# Nanobody design against a bacterial mRNA interferase

Target, mRNA interferase from Bacteria: MHIKRGHLYIVDFNPRVRTKPGKLRPALVVQSNLVNEAGYPSTIVIPTTSKLIDDPGILRYRLPKGTGALDCDSDLLLGQLIAVANESFSKELGALPESAIEEIERRIKTILSL

Starting design, a nanobody: QVQLVESGGGLVQAGGSLRLSCTASGRTSNIVAVAWFRQAPGKERDRVSAIFLGDGTTWYHDSVKGRFTISRDNAKNTVYLQMNSLKPEDTAVYYCAAFSGVRGRPGKYDKYWGQGTQVTVSS

Predicted structure:
Amino acid sequence: MHIKRGHLYIVDFNPRVRTKPGKLRPALVVQSNLVNEAGYPSTIVIPTTSKLIDDPGILRYRLPKGTGALDCDSDLLLGQLIAVANESFSKELGALPESAIEEIERRIKTILSL
Amino acid sequence: QVQLVESGGGLVQAGGSLRLSCTASGRTSNIVAVAWFRQAPGKERDRVSAIFLGDGTTWYHDSVKGRFTISRDNAKNTVYLQMNSLKPEDTAVYYCAAFSGVRGRPGKYDKYWGQGTQVTVSS
């Protein structure tokens, strides 16, 4: 699987030590393609949730159904950047629009004090 | 700004060994990773192995795990690919690639390629 910045993938979050099924959720890859193309064995992502909230401020970004091939409205959890092993990736969904990527990047810079 | 020179390719019998070398020159201080790719005729170029220079992390394609070893000589700006137990399906042009960050520009990087070196494994 070719892992690309700005694309959503189905990722297995929290696989248990006994290899029981974890939580499969869409996640946005935010790791640089410098690192992805060279084949680094882990990838930094932002998970999604379908448990939406009103007025979440800067810590969530709304992805409407159909964005990046999502099958339901979702929020990106911008405060929950996490590195996952590449083995946790199972399926590519699709790319986000450039305008969404630009806004997500602006929010991440603020959240990380960059 | 970065030049890469591969060497060490050639013709070898199945079961044999070769060691490829990739020597970098120029502005090498921003190189984050060096990878070996290979391309057989009519096939796409595939990543074979990589080494990340900062933390020493290595990666191998499943088809070469246990047979190939990537390593680095700190003094020579050289990355090696030791290829053991070679098979006819390893026949390809092998390319070295260097992945270099751009200071002050997150998400932007440069990728440099060598000219390639032929590896041919006969039955």

All the structures and outcomes below were computed; none of them comes from a binding assay.

## R103->P

The starting design was the first baseline. R103 sits in CDR3 (residues in both proteins are numbered sequentially along the chains shown). It carries a long, positively charged side chain, but it made no lasting contact with the target. The substitution replaced it with proline, which is smaller, uncharged and more rigid.

The predicted effect was neutral, so the baseline stayed as it was. P103 made no lasting contact either. A side chain that does not touch the target can probably be exchanged at little cost, provided that the loop tolerates the change.

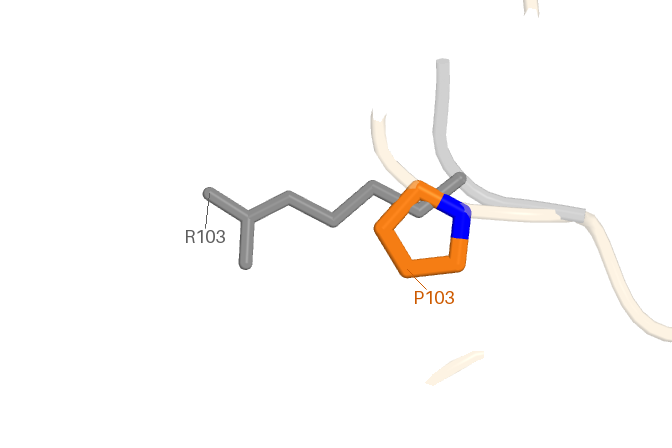
Close-up of R103->P, with the old side chain in gray and the new one in orange; target residues are blue in these views, but none is close enough to be drawn here. In every panel, a dashed line is a polar contact in that particular model; the text follows the consensus of the predictions, so the two can differ.

## A33->G, F52->R, F99->W, Y109->L

This design changed four binder residues at once. A33, in CDR1, only grazed the target's A38. F52, in CDR2, lay against the target's A38, G39 and Y40, where a helix gives way to a loop. F99, in CDR3, covered L34, E37 and A38 on the helix. Y109, also in CDR3, rested on N33 and L34 and hydrogen-bonded to E37. The new residues were glycine, arginine, tryptophan and leucine, respectively.

By the model, the design was far less likely to bind than the baseline, which was kept. The complex could not be placed with confidence, so there are no new contacts to interpret. One plausible contributor is the charged arginine replacing a nonpolar ring at position 52, but the four substitutions came together and the blame cannot be divided.

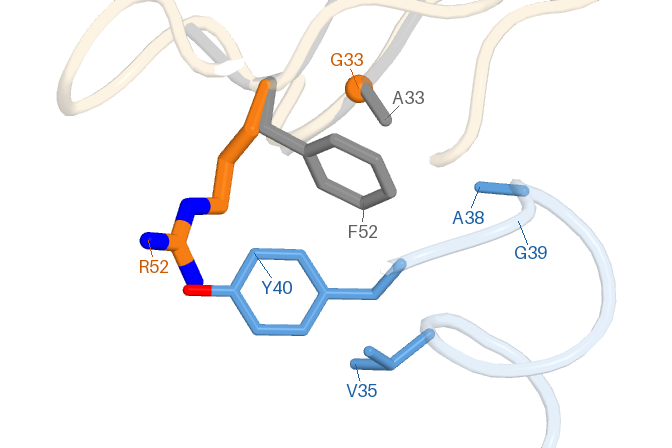
Close-up of F52->R and A33->G, laid onto the earlier design's pose, with the target's V35, A38, G39 and Y40.

## K108->A

K108 is a CDR3 lysine with no lasting contact to the target, although its neighbor Y109 was part of the interface. Alanine removed both the charge and most of the side chain's length.

The model expected no real change in binding, and the baseline was retained. A108 was as detached from the target as K108 had been. The lysine's charge was apparently not doing anything important for this interface.

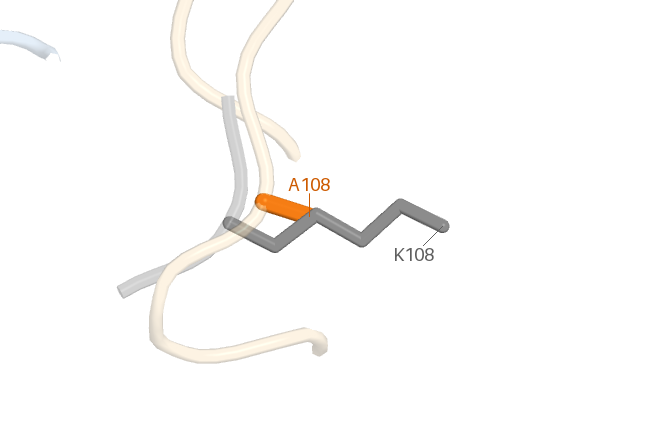
Close-up of K108->A; no target residue is close enough to be drawn.

## Y109->H

Y109 was changed here on its own. In the baseline its ring packed against the target's N33 and L34, and it also formed a hydrogen bond with E37. Histidine is a smaller aromatic residue that is still able to hydrogen-bond.

The predicted effect was neutral, and the baseline did not change. H109 still packed against N33 and L34, but the hydrogen bond to E37 was gone. The retained aromatic packing may matter more here than that one polar contact.

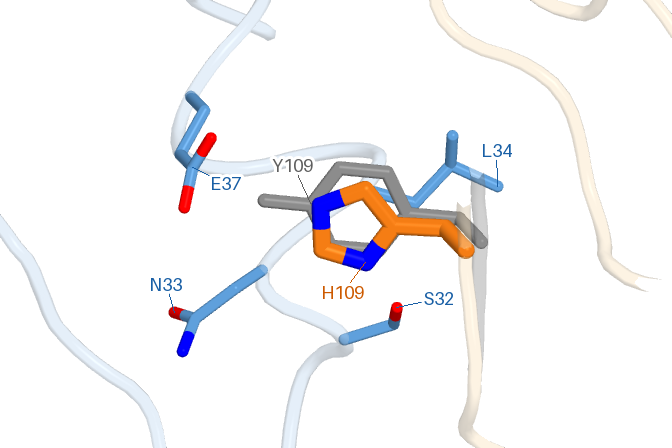
Close-up of Y109->H, with the target's S32, N33, L34 and E37.

## F52->V, D55->I, W59->D, G101->V

Three of these substitutions fell in CDR2 and one in CDR3. F52 packed on the target's A38, G39 and Y40, and D55 hydrogen-bonded to Y40. W59 had only a marginal contact with G39, and G101 had a similarly slight one with L34. The design put valine at 52, isoleucine at 55, aspartate at 59 and valine at 101.

Binding was predicted to be greatly diminished, so the baseline carried on. No reliable placement came out of the model, and the fate of each contact is unknown. The set removed an aromatic ring at 52 and a hydrogen-bonding acid at 55, and either loss could have hurt. The result does not say which one did.

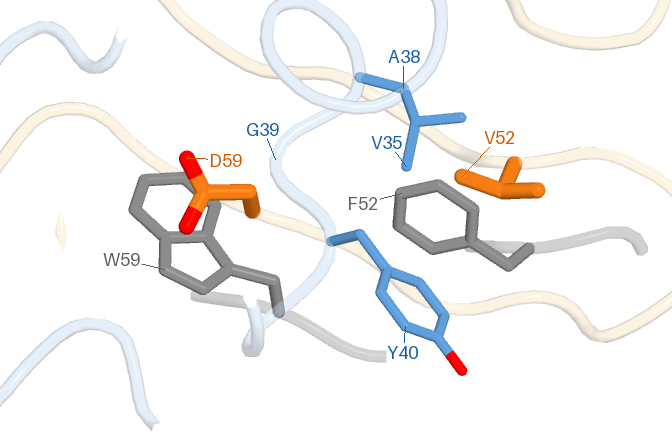
Close-up of F52->V and W59->D, with the target's V35, A38, G39 and Y40.

## F52->Y, F99->S, G107->N, Y109->H

F52 and F99 supplied nonpolar aromatic surface, the first to the target's A38, G39 and Y40 and the second to L34, E37 and A38. Y109 touched N33 and L34 and hydrogen-bonded to E37. G107 had no lasting contact. This design introduced tyrosine, serine, asparagine and histidine at positions 52, 99, 107 and 109.

The predicted effect was strongly negative, and the baseline was kept. Again the model gave no trustworthy arrangement of the two proteins. Y109->H had been neutral alone, so it is a less obvious suspect than the others, though it could behave differently in combination. Serine at 99 gave up a large nonpolar surface, which is a reasonable but unproven explanation.

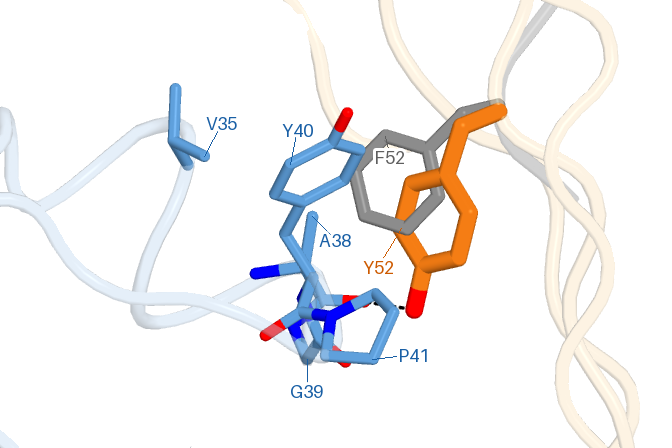
Close-up of F52->Y, with the target's V35, A38, G39, Y40 and P41.

## F52->L

This single substitution kept position 52 nonpolar but replaced the flat aromatic ring with leucine's branched chain. The phenylalanine had been packing against the target's A38, G39 and Y40.

By the model, the design was far less likely to bind, and F52 remained in the baseline. The pose was too uncertain for L52's contacts to be read. Because nothing else changed, the loss can be assigned to this position. Being nonpolar was evidently not enough, and the aromatic ring itself probably matters.

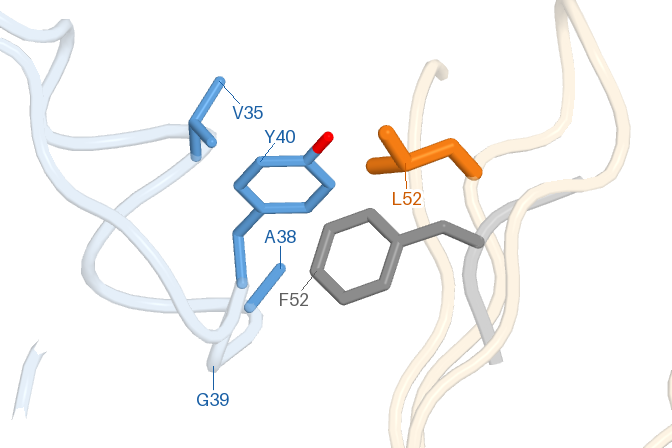
Close-up of F52->L, with the target's V35, A38, G39 and Y40.

## F52->Y, D55->A, T57->V, F99->I

Here three CDR2 residues and one from CDR3 changed together. F52 lay on the target's A38, G39 and Y40. D55 hydrogen-bonded to Y40, and T57 packed on Y40 and P41. F99 covered L34, E37 and A38. Their replacements were tyrosine, alanine, valine and isoleucine.

The model predicted a large drop in binding, leaving the baseline in place. It did not settle on a dependable pose. Alanine cannot replace the side-chain hydrogen bond of D55, and isoleucine has no aromatic ring to offer at 99. Both are candidate causes, but this design cannot separate them from each other or from the remaining substitutions.

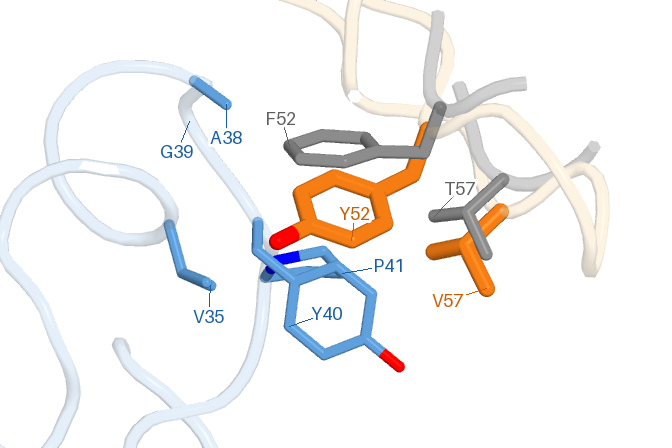
Close-up of F52->Y and T57->V, with the target's V35, A38, G39, Y40 and P41.

## F52->Y

Tyrosine was now tested at position 52 alone. It keeps the aromatic ring of phenylalanine and adds one hydroxyl group. The residue it replaced was packed against the target's A38, G39 and Y40.

Even so, the predicted effect was strongly negative, and the baseline kept its phenylalanine. The model could not place the complex confidently, so where the hydroxyl would sit is unknown. The likely lesson is that the added polar group is poorly tolerated. Together with the leucine result, this suggests a site that needs a ring and also needs it to be nonpolar.

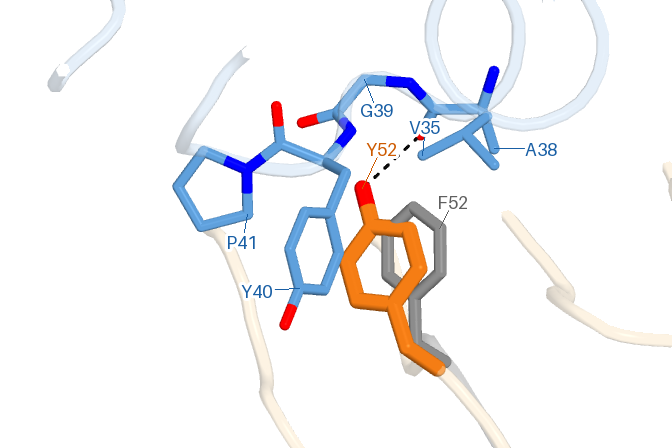
Close-up of F52->Y as a single substitution, with the target's V35, A38, G39, Y40 and P41.

## F99->Q

F99 packed on the target's L34, E37 and A38, a mostly nonpolar stretch of helix with one acidic residue. Glutamine is uncharged but polar, and it has no ring.

Binding was predicted to be diminished, and the baseline was not replaced. The new contacts cannot be described, because the model was unsure of the pose. A polar amide is probably a poor substitute for a nonpolar ring beside L34 and A38.

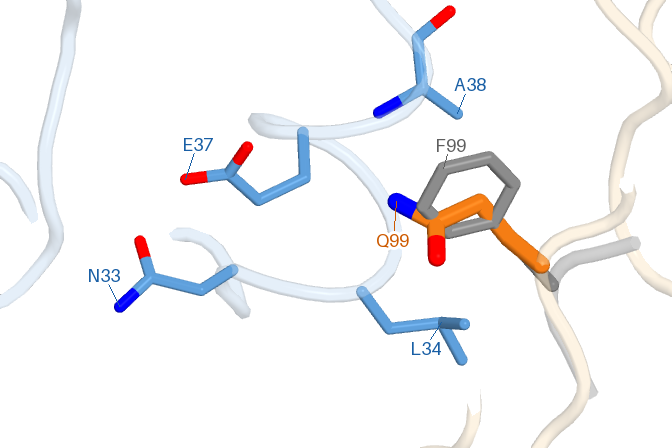
Close-up of F99->Q, with the target's N33, L34, E37 and A38.

## D55->E

D55 made a hydrogen bond to the target's Y40. Glutamate carries the same negative charge on a side chain one carbon longer.

The predicted effect was neutral, so aspartate stayed in the baseline. E55 preserved the hydrogen bond and also packed against Y40. The shared acidic group probably explains why the two residues were interchangeable, while the extra packing brought no predicted gain.

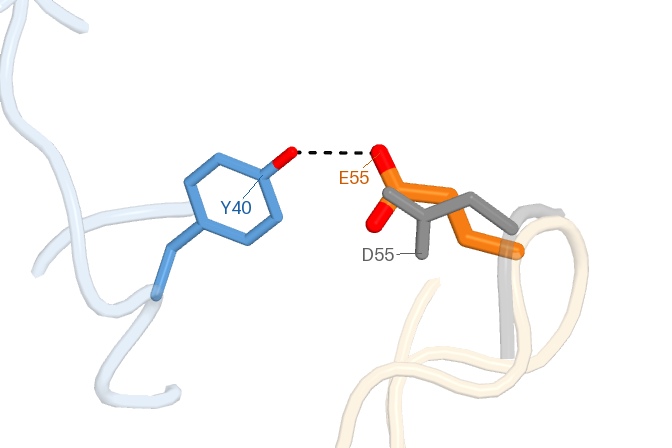
Close-up of D55->E, with the target's Y40.

## G101->Y

G101, in CDR3, has no side chain and came only marginally close to the target's L34. Tyrosine put a large aromatic side chain at that point in the loop.

This design was more likely to bind, by the model, and became the new baseline. Yet Y101 touched L34 no more firmly than the glycine had. The contacts therefore do not explain the improvement.

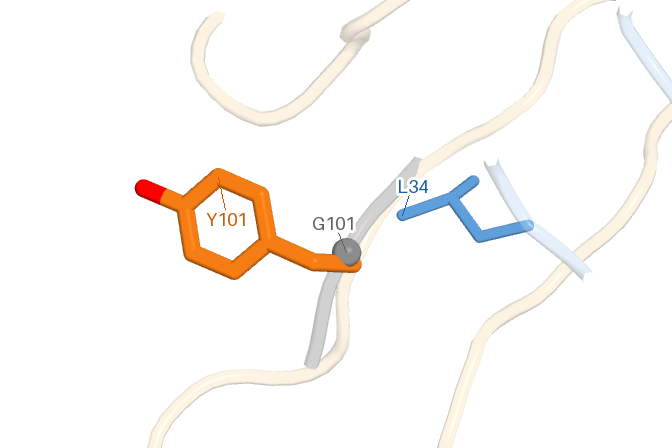
Close-up of G101->Y, with the target's L34.

## T57->V

In the baseline, now carrying Y101, T57 packed on the target's Y40 and P41. Valine is close to threonine in size and shape but has a methyl group in place of the hydroxyl.

The model saw no meaningful difference, and threonine remained in the baseline. V57 packed on the same two residues. Their similar size likely accounts for this, and the hydroxyl seems not to have been needed.

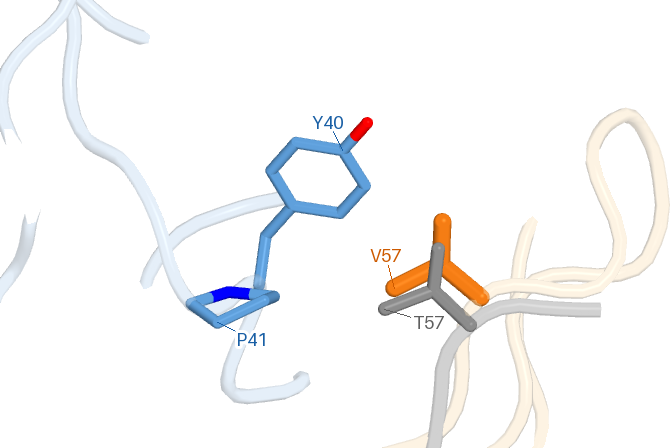
Close-up of T57->V, with the target's Y40 and P41.

## A50->P

A50 lies in CDR2 and only brushed against the target's A38. Proline is somewhat larger, remains nonpolar and restricts the backbone.

The substitution was predicted to boost binding, and P50 joined Y101 in the baseline. P50 packed properly on A38 and G39, while V32 of the binder lost its packing on the target's L34. The added nonpolar contact at 50 may have outweighed that loss.

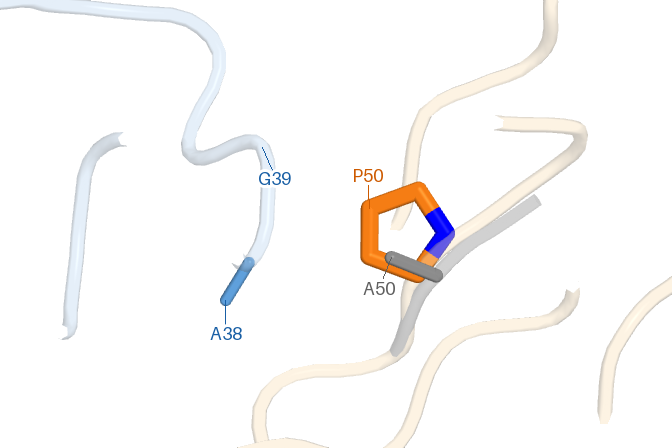
Close-up of A50->P, with the target's A38 and G39.

## F52->Y, W59->I, Y101->T, Y109->W

This design altered four positions in the P50, Y101 baseline. F52 packed on the target's A38, G39 and Y40. W59 had slight contacts with G39 and P41, and Y101 a slight one with L34. Y109 packed on N33, L34 and E37 and hydrogen-bonded to E37. The incoming residues were tyrosine, isoleucine, threonine and tryptophan.

The predicted effect was strongly negative, and the baseline stood. This time the contacts could be read. Y52 kept the packing of F52 and added hydrogen bonds to the backbone of V35, G39 and Y40. I59 packed on P41, T101 still only grazed L34, and V32 regained its packing on L34. W109 retained the packing of Y109 but not its hydrogen bond, and D55 lost its hydrogen bond to Y40. Those losses look too modest, beside the gains, to explain so large a drop.

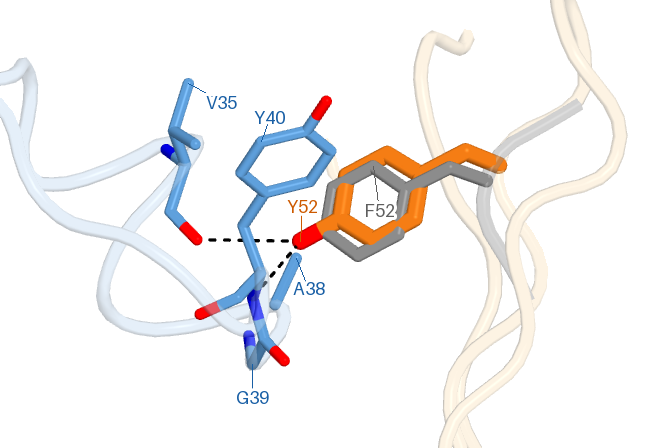
Close-up of F52->Y, with the target's V35, A38, G39 and Y40.

## L53->F, T57->V, K108->A, D110->N

Of these four binder residues, only T57 had a lasting contact, packing on the target's Y40 and P41. L53 in CDR2 and K108 and D110 in CDR3 had none. The substitutions enlarged a nonpolar residue at 53, removed a hydroxyl at 57 and removed charges at 108 and 110.

The design was more likely to bind, by the model, and all four substitutions entered the baseline. V57 held the same contacts as T57, and the other three new residues still did not touch the target steadily. Elsewhere, V32 packed on L34 and W59 on P41, so the gain may reflect better support for neighboring residues. T57->V and K108->A had each been neutral alone in earlier baselines, but that does not establish which member of this set helped.

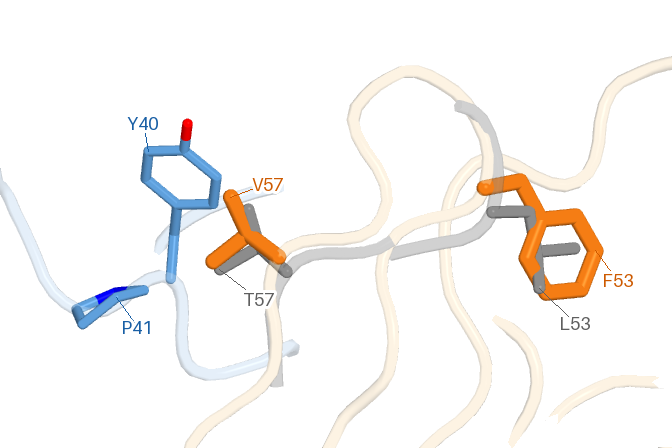
Close-up of T57->V and L53->F, with the target's Y40 and P41.

## Y109->F

Y109 packed on the target's N33, L34 and E37 and hydrogen-bonded to E37. Phenylalanine keeps the ring and drops the hydroxyl.

The predicted effect was neutral, and Y109 was retained. F109 packed on the same three residues without the hydrogen bond. As with histidine, keeping an aromatic ring appeared to be sufficient.

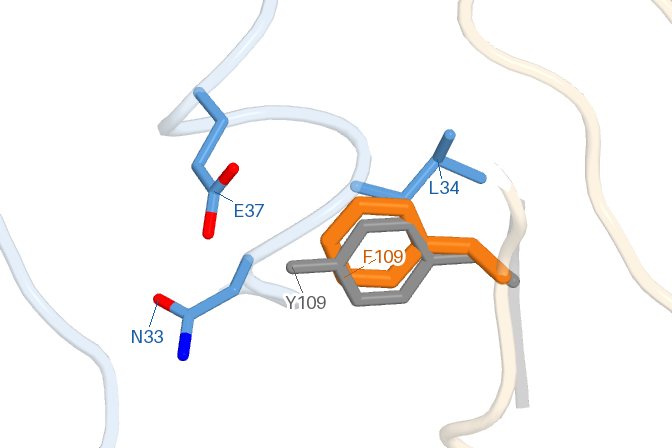
Close-up of Y109->F, with the target's N33, L34 and E37.

## The best design

The best design overall was the baseline carrying A50->P, L53->F, T57->V, G101->Y, K108->A and D110->N. It was predicted to be far more likely to bind than the starting design, with moderate confidence in its modelled interface.

Final design: QVQLVESGGGLVQAGGSLRLSCTASGRTSNIVAVAWFRQAPGKERDRVSPIFFGDGVTWYHDSVKGRFTISRDNAKNTVYLQMNSLKPEDTAVYYCAAFSYVRGRPGAYNKYWGQGTQVTVSS

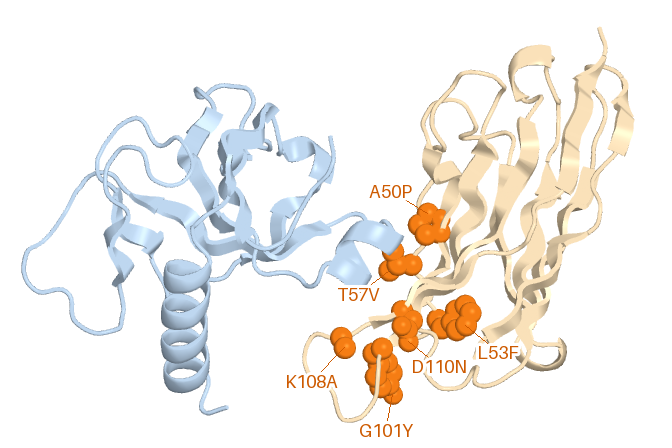
The whole final complex, with the target in pale blue, the binder in pale orange and the side chains that differ from the start as orange spheres.

## What this target wants from a binder

The modelled site is a short stretch of the target: the end of a helix, N33 to A38, and the loop residues G39, Y40 and P41. The predictions favor a largely nonpolar CDR2 surface against the helix end and loop, with aromatic CDR3 residues along the helix.

Position 52 is the most sensitive. The predictions favor phenylalanine there, since leucine and tyrosine each caused a large predicted loss on their own. Arginine and valine appeared only in losing combinations. Position 99 also favors phenylalanine: glutamine alone was worse, while tryptophan, serine and isoleucine were never tested separately. At 109 an aromatic ring is a sound choice, and the hydrogen bond to E37 seems dispensable, as both histidine and phenylalanine were neutral.

Around these rings, proline at 50 is favored for its packing on A38 and G39. An acid at 55 suits Y40, whether aspartate or glutamate; alanine and isoleucine remain unresolved because they came with other changes. Position 57 accepts threonine or valine against Y40 and P41. Tyrosine at 101 is favored over glycine, for reasons the contacts do not show.

In the final model, K111 forms a salt bridge with E37, and the side chain of R47 hydrogen-bonds to E37's backbone. Neither residue was varied, so keeping them is prudent rather than proven. V32 and W59 add packing on L34 and P41. V32 was never substituted, and W59 was changed only in losing combinations.

What to avoid, on these predictions, is adding polarity at 52 or 99, or trading the ring at 52 for an aliphatic chain. Residues away from the contact surface, such as 103 and 108, offer more freedom. Substitutions there can be neutral, and the gain from the set at 53, 57, 108 and 110 shows that changes with little direct contact may still help, though which of them mattered is unknown.